Q: The target is L-ectoine synthase from Pseudomonas, with this sequence: MFVRNKSDIEKTAHFVEWGAGTSHRLLTEKDGMGYTVCHTVVRAGTESLLHYRNHLEACYCIAGEGEIEDMEGNVYPIRPGDIYVLDQHDRHYLRGGKDQDLILVSVFNPPLKGDERHNLNDASGSAY
The binder is a nanobody, and its starting sequence is: EVQLVESGGGLVQAGGSLRLSCVASGITLDDSSMAWYRQPPGNERDWVATIGRRRIRYADSVKGRFTVSRDNAKNTLYLQMNSLEPEDTATYYCWDDFYQIWGQGTLVTVSS

Predicted starting complex, target first:
Amino acid sequence: MFVRNKSDIEKTAHFVEWGAGTSHRLLTEKDGMGYTVCHTVVRAGTESLLHYRNHLEACYCIAGEGEIEDMEGNVYPIRPGDIYVLDQHDRHYLRGGKDQDLILVSVFNPPLKGDERHNLNDASGSAY
Amino acid sequence: EVQLVESGGGLVQAGGSLRLSCVASGITLDDSSMAWYRQPPGNERDWVATIGRRRIRYADSVKGRFTVSRDNAKNTLYLQMNSLEPEDTATYYCWDDFYQIWGQGTLVTVSS
Repeated sequence: MFVRNKSDIEKTAHFVEWGAGTSHRLLTEKDGMGYTVCHTVVRAGTESLLHYRNHLEACYCIAGEGEIEDMEGNVYPIRPGDIYVLDQHDRHYLRGGKDQDLILVSVFNPPLKGDERHNLNDASGSAY
Repeated sequence: EVQLVESGGGLVQAGGSLRLSCVASGITLDDSSMAWYRQPPGNERDWVATIGRRRIRYADSVKGRFTVSRDNAKNTLYLQMNSLEPEDTATYYCWDDFYQIWGQGTLVTVSS
């Protein structure tokens, strides 16, 4: 058994920052739990089109506000206490609130390695 | 076979205007998130603007002077640059966030 804080990983490859937010990967594949748990920030005003081809994802909102949109144009507001679930490897838009960051606990299975990035500065990019 | 090709760069006097284009092939731009970046000579690539399905954002340094837009029928992203300053001199790159691909860049030089 162990305890880990966000600050323990902020200087490691398990902290990833991009233009739309941050991801602190607090549990990864090497931890052997069968899933990943992240603290995720989606910055106010931002929008990302996301597609996790190799992982299912569930995200629980702990603070702020935002929205998720499916590929059929349906928009779902996300508020503290909501969970959203990508149970079909769903391609989706994720947005922070207009004036507030969206703060999530994100769960992936199978787990991430922990260093996956949305590389905004390099065409070599890596995909989950 | 996905490609982004920028054009419209050149030499312009301070206070002038340019419109950059980024033509995409091998993808449909409809509802993709795309961005403009710029790399000043000898410096790192800086974010300029992003256009998504429902959100548009600008770097503070270009707000009110630059406008990003797109024409999905032409698979083309635009950057309208007004009130250009010498500090805007850079190679401008188009980026597709979903496919994580860059264009080759187009050079903008703003003379004082």
Every structure and every binding outcome discussed here comes from computer prediction, not from a laboratory measurement. Counting residues sequentially along each chain, what does the Q100R mutation in CDR3 do to the starting design, which is the current lead?

A: It is predicted to destabilize the complex severely, so the current lead stays as it is. In the lead, Q100 makes only slight contact with the target's H118, A123, G125 and S126. With R100 in its place, the model finds no pose it can trust. The contacts don't explain why so peripheral a residue matters this much.

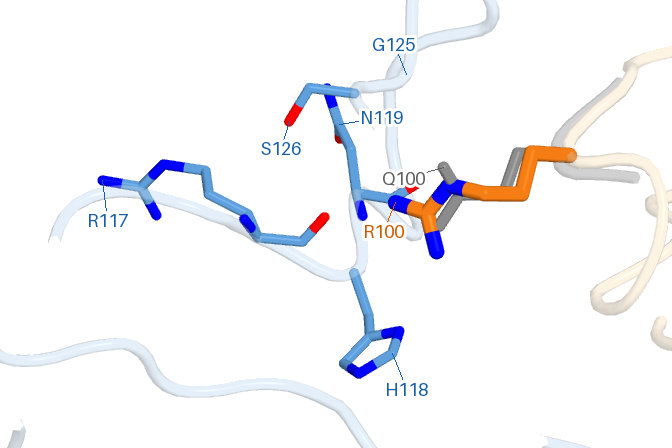
Close-up of Q100R laid onto the earlier design's pose, with the old side chain in gray, the new one in orange and target residues R117, H118, N119, G125 and S126 in blue. Throughout, dashed lines are the polar contacts of just the one model drawn; a bond that most other predictions lack is treated as absent in the text.

Q: Also in CDR3, what happens with F98N?

A: The modelled interaction becomes far weaker, and F98 is kept. F98 packs against the target's L49 and R91, and the N98 variant has no reliable pose. A likely reason is that asparagine, smaller and polar, covers L49 less well than an aromatic ring does.

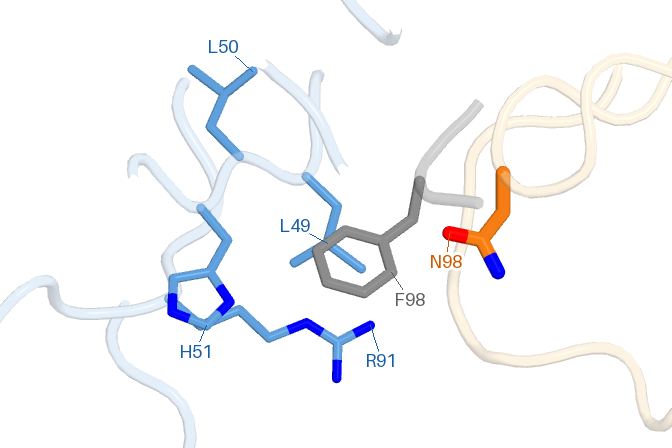
Close-up of F98N with target residues L49, L50, H51 and R91.

Q: And its neighbour, Y99F?

A: Predicted affinity stays level, so the mutation is not carried forward. Neither Y99 nor F99 has a lasting contact with the target, which fits a neutral result: removing a hydroxyl that touches nothing should cost little. Elsewhere, the side chain of the binder's S33 gains an H-bond to the backbone of the target's E47, with no overall benefit in the prediction.

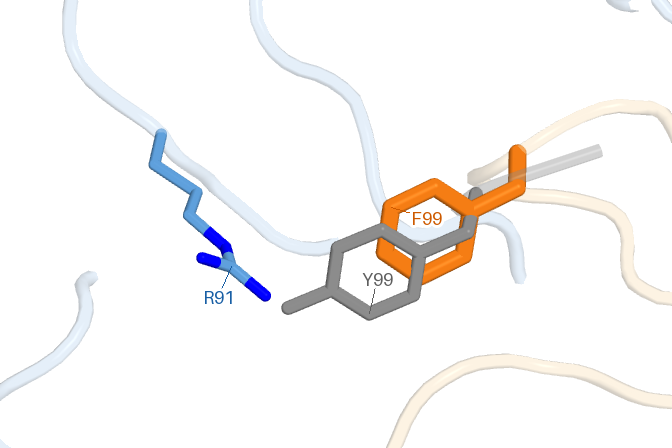
Close-up of Y99F with target residue R91.

Q: What does G52N do in CDR2?

A: The modelled interface deteriorates sharply, and G52 stays. This glycine lies lightly against the target's E47, and the variant loses any dependable pose. Glycine has no side chain, so the asparagine may simply be too bulky for the space beside E47.

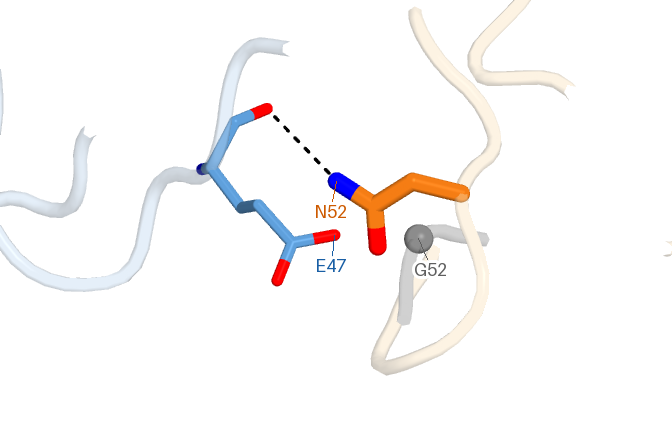
Close-up of G52N with target residue E47.

Q: Further along CDR2, how does R55S fare?

A: Predicted affinity falls a long way, and the current lead is unchanged. R55 packs on the target's G45, E47 and R95, and its side chain H-bonds to the backbones of T46 and G96, despite sitting near the like charge of R95. The model can't place the S55 variant with confidence. Serine is probably too short to cover the same surface.

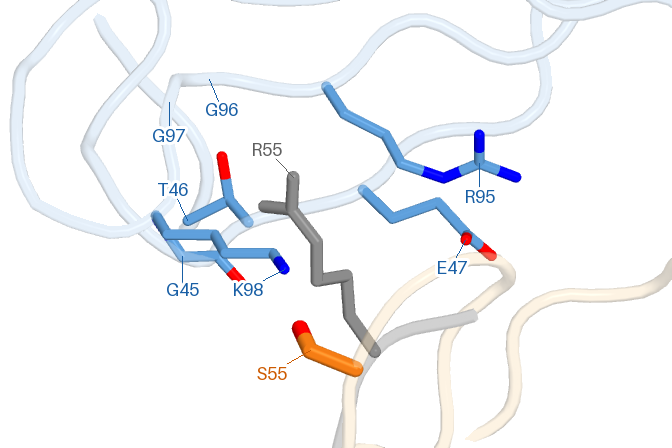
Close-up of R55S laid onto the earlier design's pose, with target residues G45, T46, E47, R95, G96, G97 and K98.

Q: R57A, at the end of the same loop?

A: The modelled interaction is about as strong as before, so R57 remains. R57 packs on the target's G45 and T46, while A57 keeps only G45. The pose also shifts. The binder's D31 trades a backbone H-bond to Y93 for one from its side chain, S33 H-bonds to the backbone of E47, and Y37 packs on E17, but R54 no longer packs on R95. These gains and losses may roughly cancel.

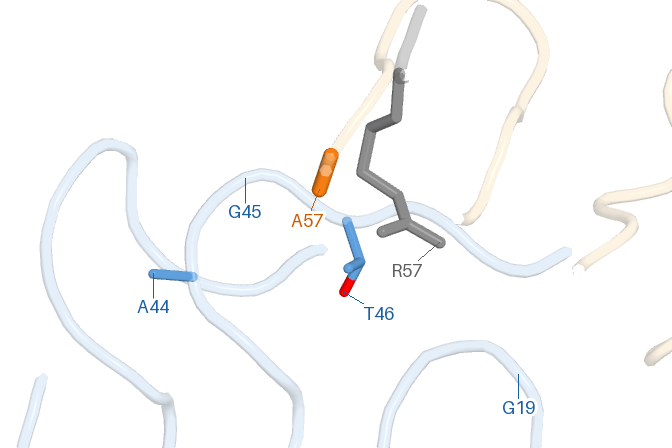
Close-up of R57A with target residues G19, A44, G45 and T46.

Q: What about R54Q?

A: This variant is predicted to destabilize the complex badly, and R54 is retained. R54 forms a salt bridge with the target's E69, packs on V75 and R95, and H-bonds to E47 through its own backbone. With Q54, no trustworthy pose remains. Glutamine is neutral and can't form a salt bridge, which is the likeliest loss.

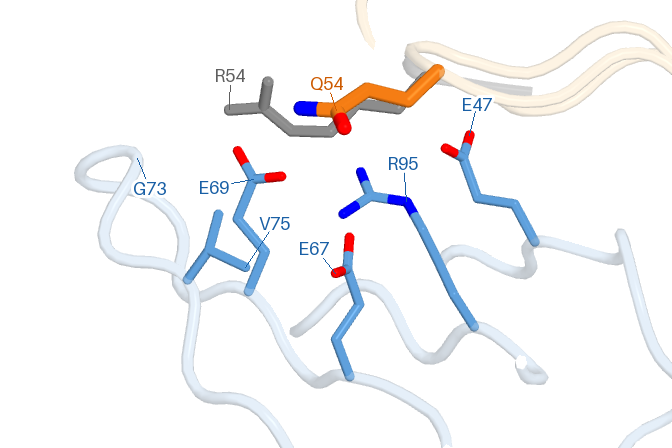
Close-up of R54Q with target residues E47, E67, E69, G73, V75 and R95.

Q: In CDR1, what does S33Y do?

A: The modelled interface becomes much worse, and the lead keeps S33. That serine makes light contact with the target's E47 and L49, and the Y33 variant has no convincing pose. The tyrosine is probably too large for this spot.

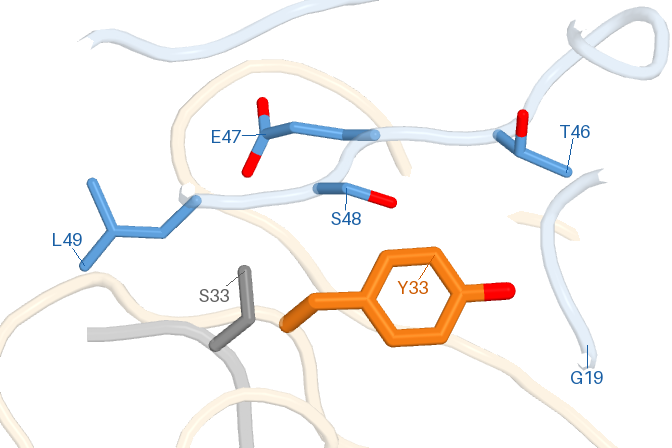
Close-up of S33Y with target residues G19, T46, E47, S48 and L49.

Q: Back in CDR3, how does Y99R compare?

A: Predicted affinity doesn't move appreciably, so Y99 stays. Unlike Y99, R99 does reach the target: it packs on L120 and shares a backbone-to-backbone H-bond with it. It also sits near R91, and that repulsion between like charges may offset the gain. S33 again picks up its H-bond to the backbone of E47.

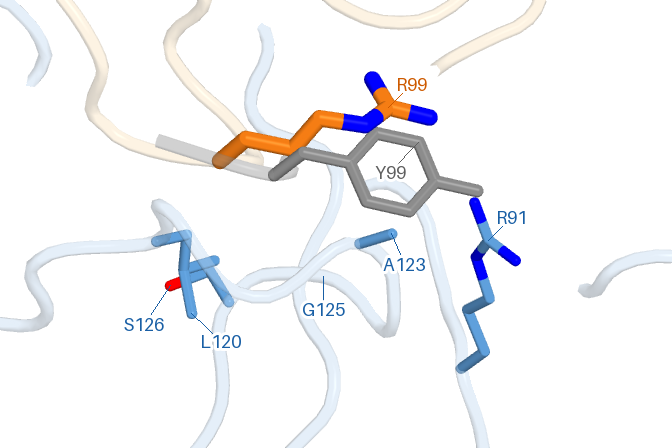
Close-up of Y99R with target residues R91, L120, A123, G125 and S126.

Q: Now S33T, in CDR1?

A: The modelled interaction gets plainly stronger, and S33T joins the current lead. Where S33 only grazes E47 and L49, the T33 side chain H-bonds to the backbone of E47. That bond may not be the whole story, because S33 made it in both position 99 variants without any predicted gain. Threonine's extra methyl group may help too.

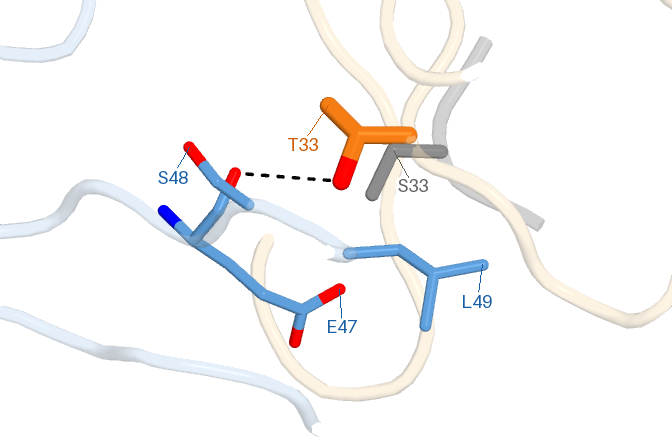
Close-up of S33T with target residues E47, S48 and L49.

Q: With T33 in place, what do S32A, G52R and R53Y do together?

A: Together they are predicted to destabilize the complex heavily, and none is kept. S32 lies lightly on the target's L49, and G52 on E47. R53 does more: it forms a salt bridge with E69, packs on Y93 and H-bonds to E47 through its backbone, though it sits near R95. The combined variant has no confident placement. Tyrosine can't replace the salt bridge, but the result can't be assigned to any one of the mutations.

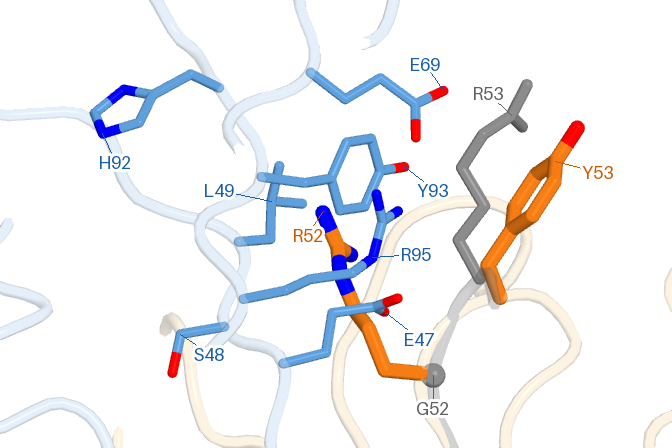
Close-up of R53Y and G52R laid onto the earlier design's pose, with target residues E47, S48, L49, E69, H92, Y93 and R95.

Q: Does F98N behave differently in the current lead with T33?

A: No, predicted affinity again falls steeply, and F98 stays. In this lead F98 packs on the target's L49, L50, H51 and R91, a broader patch than before. The model again fails to settle on a pose for N98. As before, the loss of aromatic, hydrophobic cover is a reasonable inference.

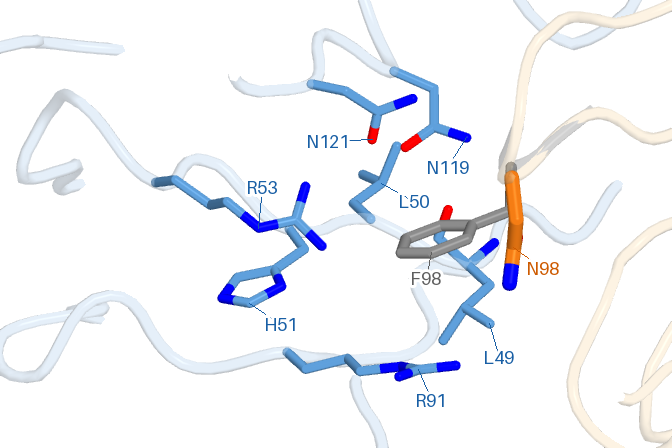
Close-up of F98N laid onto the earlier design's pose, with target residues L49, L50, H51, R53, R91, N119 and N121.

Q: What of G52I, R53K and R57G, made together in CDR2?

A: The modelled interface deteriorates drastically, so the lead doesn't change. Before the mutations, G52 touches E47 lightly, R53 pairs with E69 and packs on Y93, and R57 packs on G45 and T46. Afterwards no pose is dependable. K53 would keep the positive charge, so lost charge is not an obvious cause. A bulky isoleucine at position 52 is a plausible one, since G52N failed alone, but this variant doesn't isolate it.

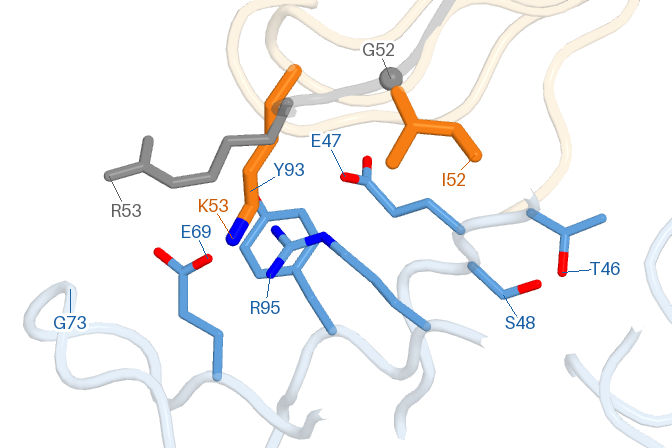
Close-up of R53K and G52I laid onto the earlier design's pose, with target residues T46, E47, S48, E69, G73, Y93 and R95.

Q: And G52N, R54D and F98S together?

A: The modelled interaction is far weaker, and all three mutations are dropped. The lead's G52 lies against E47, R54 has its salt bridge with E69, and F98 covers L49, L50, H51 and R91. The variant has no believable pose. D54 would put a negative charge near E69, where repulsion is expected, but the shares of blame can't be separated.

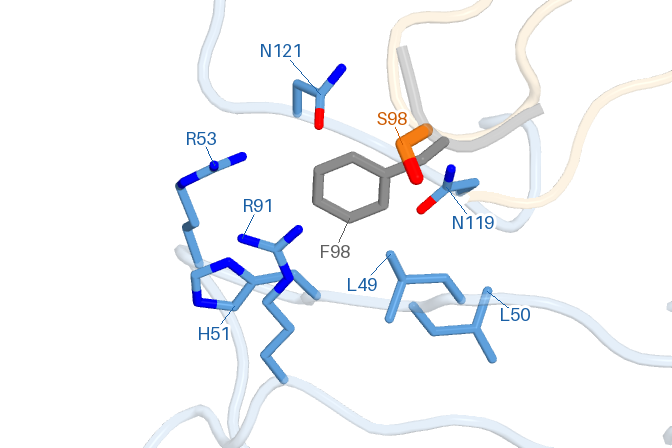
Close-up of F98S laid onto the earlier design's pose, with target residues L49, L50, H51, R53, R91, N119 and N121.

Q: What happens when R57G, F98N and Q100K are combined?

A: Predicted affinity clearly rises, and all three mutations enter the current lead. The pose shifts. G57 only skims G45, and N98 still packs on L49 but gives up L50, H51 and R91. K100 H-bonds through its side chain to the backbone of L49 and packs on G125, where Q100 had only slight contact with N119.

Elsewhere, T33 swaps its H-bond for packing on E47, while Y37 and W47 pack on G19. R54 loses its salt bridge with E69, and R55 its H-bond to the backbone of T46. The new K100 contacts may help offset these losses, but no single mutation can be credited. F98N failed alone, so its acceptance here probably depends on the new setting.

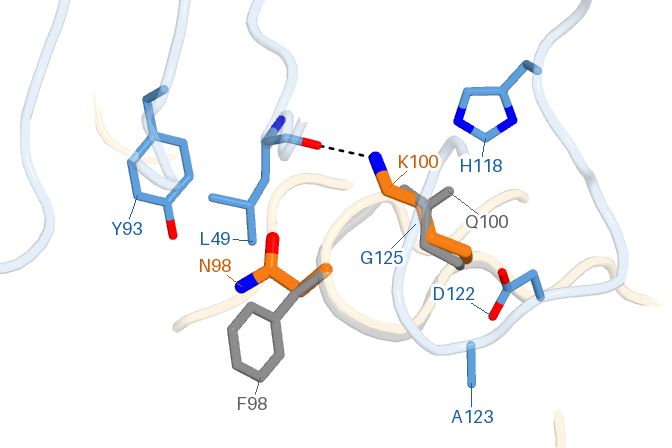
Close-up of F98N and Q100K, with the old binder laid onto the new pose and target residues L49, Y93, H118, D122, A123 and G125.

Q: In this new lead, what does G57N do?

A: It is predicted to destabilize the complex strongly, so G57 stays. G57 has only slight contact with G45, and N57 leaves the model without a firm pose. The contacts don't explain this. Larger side chains were tolerated at position 57 in earlier poses, so size alone is not a sufficient reason.

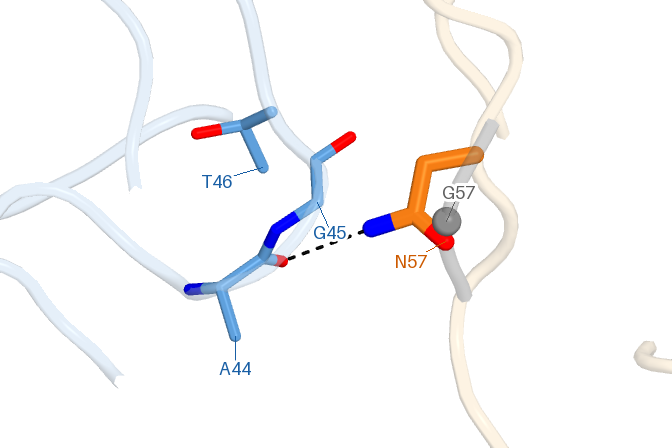
Close-up of G57N with target residues A44, G45 and T46.

Q: Is R54Q any different in this lead?

A: The modelled interaction again weakens greatly, and R54 is kept. R54 now forms its salt bridge with the target's E67 instead of E69, still packs on V75 and R95, and H-bonds to E47 through its backbone. Q54 again yields no secure pose, consistent with a need for positive charge beside these glutamates.

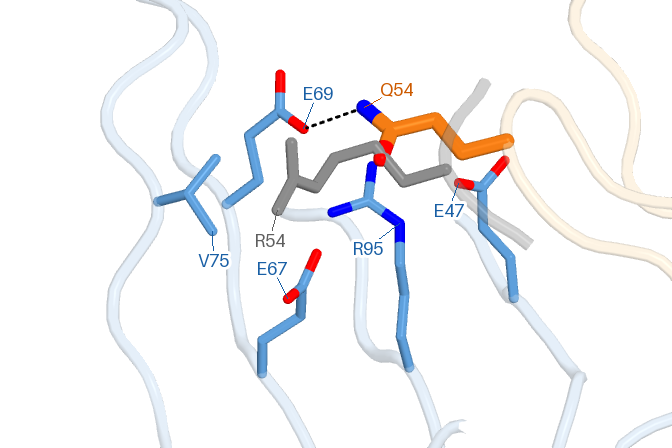
Close-up of R54Q with target residues E47, E67, E69, V75 and R95.

Q: What does R55L do?

A: The modelled interface plainly improves, and R55L is carried forward. R55 packs on G45, T46, E47, R95 and K98, with a salt bridge to E67 and a side-chain H-bond to the backbone of G96. L55 gives up those polar bonds and K98 but still packs on G45, T46, E47 and R95. W47 gains packing on G45, while R54 loses its backbone H-bond to E47. Removing a positive charge from beside R95 and K98 may outweigh the lost bonds.

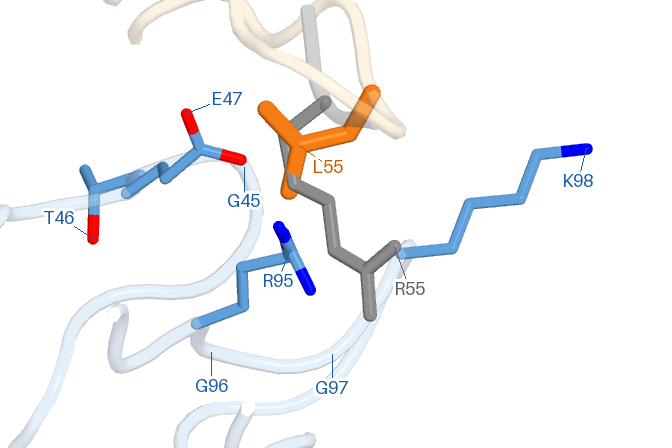
Close-up of R55L with target residues G45, T46, E47, R95, G96, G97 and K98.

Q: Which design is the overall best, and how does it compare with the start?

A: It is the R55L variant, which carries S33T, R55L, R57G, F98N and Q100K. Its predicted affinity is far higher than that of the starting design, and its modelled interface is a confident one.
The final sequence is: EVQLVESGGGLVQAGGSLRLSCVASGITLDDSTMAWYRQPPGNERDWVATIGRRLIGYADSVKGRFTVSRDNAKNTLYLQMNSLEPEDTATYYCWDDNYKIWGQGTLVTVSS

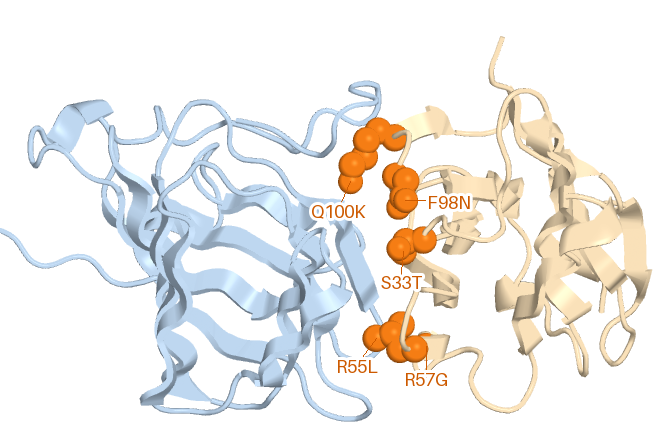
The whole final complex, with the target in pale blue, the binder in pale orange and the side chains that differ from the start shown as orange spheres.

Q: So what does this target want from a binder?

A: The predictions favor positive charge in the middle of CDR2, facing the target's acidic strands. In the final model R53 pairs with E69 and R54 with E67. Replacing R54 with neutral glutamine failed in two different leads, so its arginine is the better supported. R53 was changed only alongside other mutations, so its own importance is less certain.

Position 55 favors a side chain long enough to cover G45, T46, E47 and R95. Arginine does this and leucine is predicted to do it better, while serine failed in the starting design. Position 52 is best left as glycine: asparagine failed alone, and every combination that replaced this glycine failed too. Position 57 depends on its setting, with alanine neutral early on, glycine accepted in a winning combination and asparagine rejected later.

In CDR1, position 33 favors a small side chain that can H-bond. Threonine, which bonds to and packs on E47 in the final model, is predicted to beat serine, and bulky tyrosine is one to avoid.

In CDR3, positions 98 and 100 are best considered together. Phenylalanine suits the early poses, where asparagine alone failed twice. In the final pose N98 packs on L49 and H-bonds to Y93, while K100 H-bonds to the backbone of L49 and packs on G125. Arginine at position 100 failed in the starting design, so a positive charge there is not enough by itself. Position 99 tolerates change but offers no predicted gain.

Aromatic residues complete the final interface, with W47 over G19, R43, G45 and T46, and W95 and W102 on L120. None of these was varied, so their value is inferred from contacts alone. Overall, the predictions favor keeping R54 and G52, covering the G45 to E47 stretch with a side chain of sufficient reach, and avoiding bulk at position 33.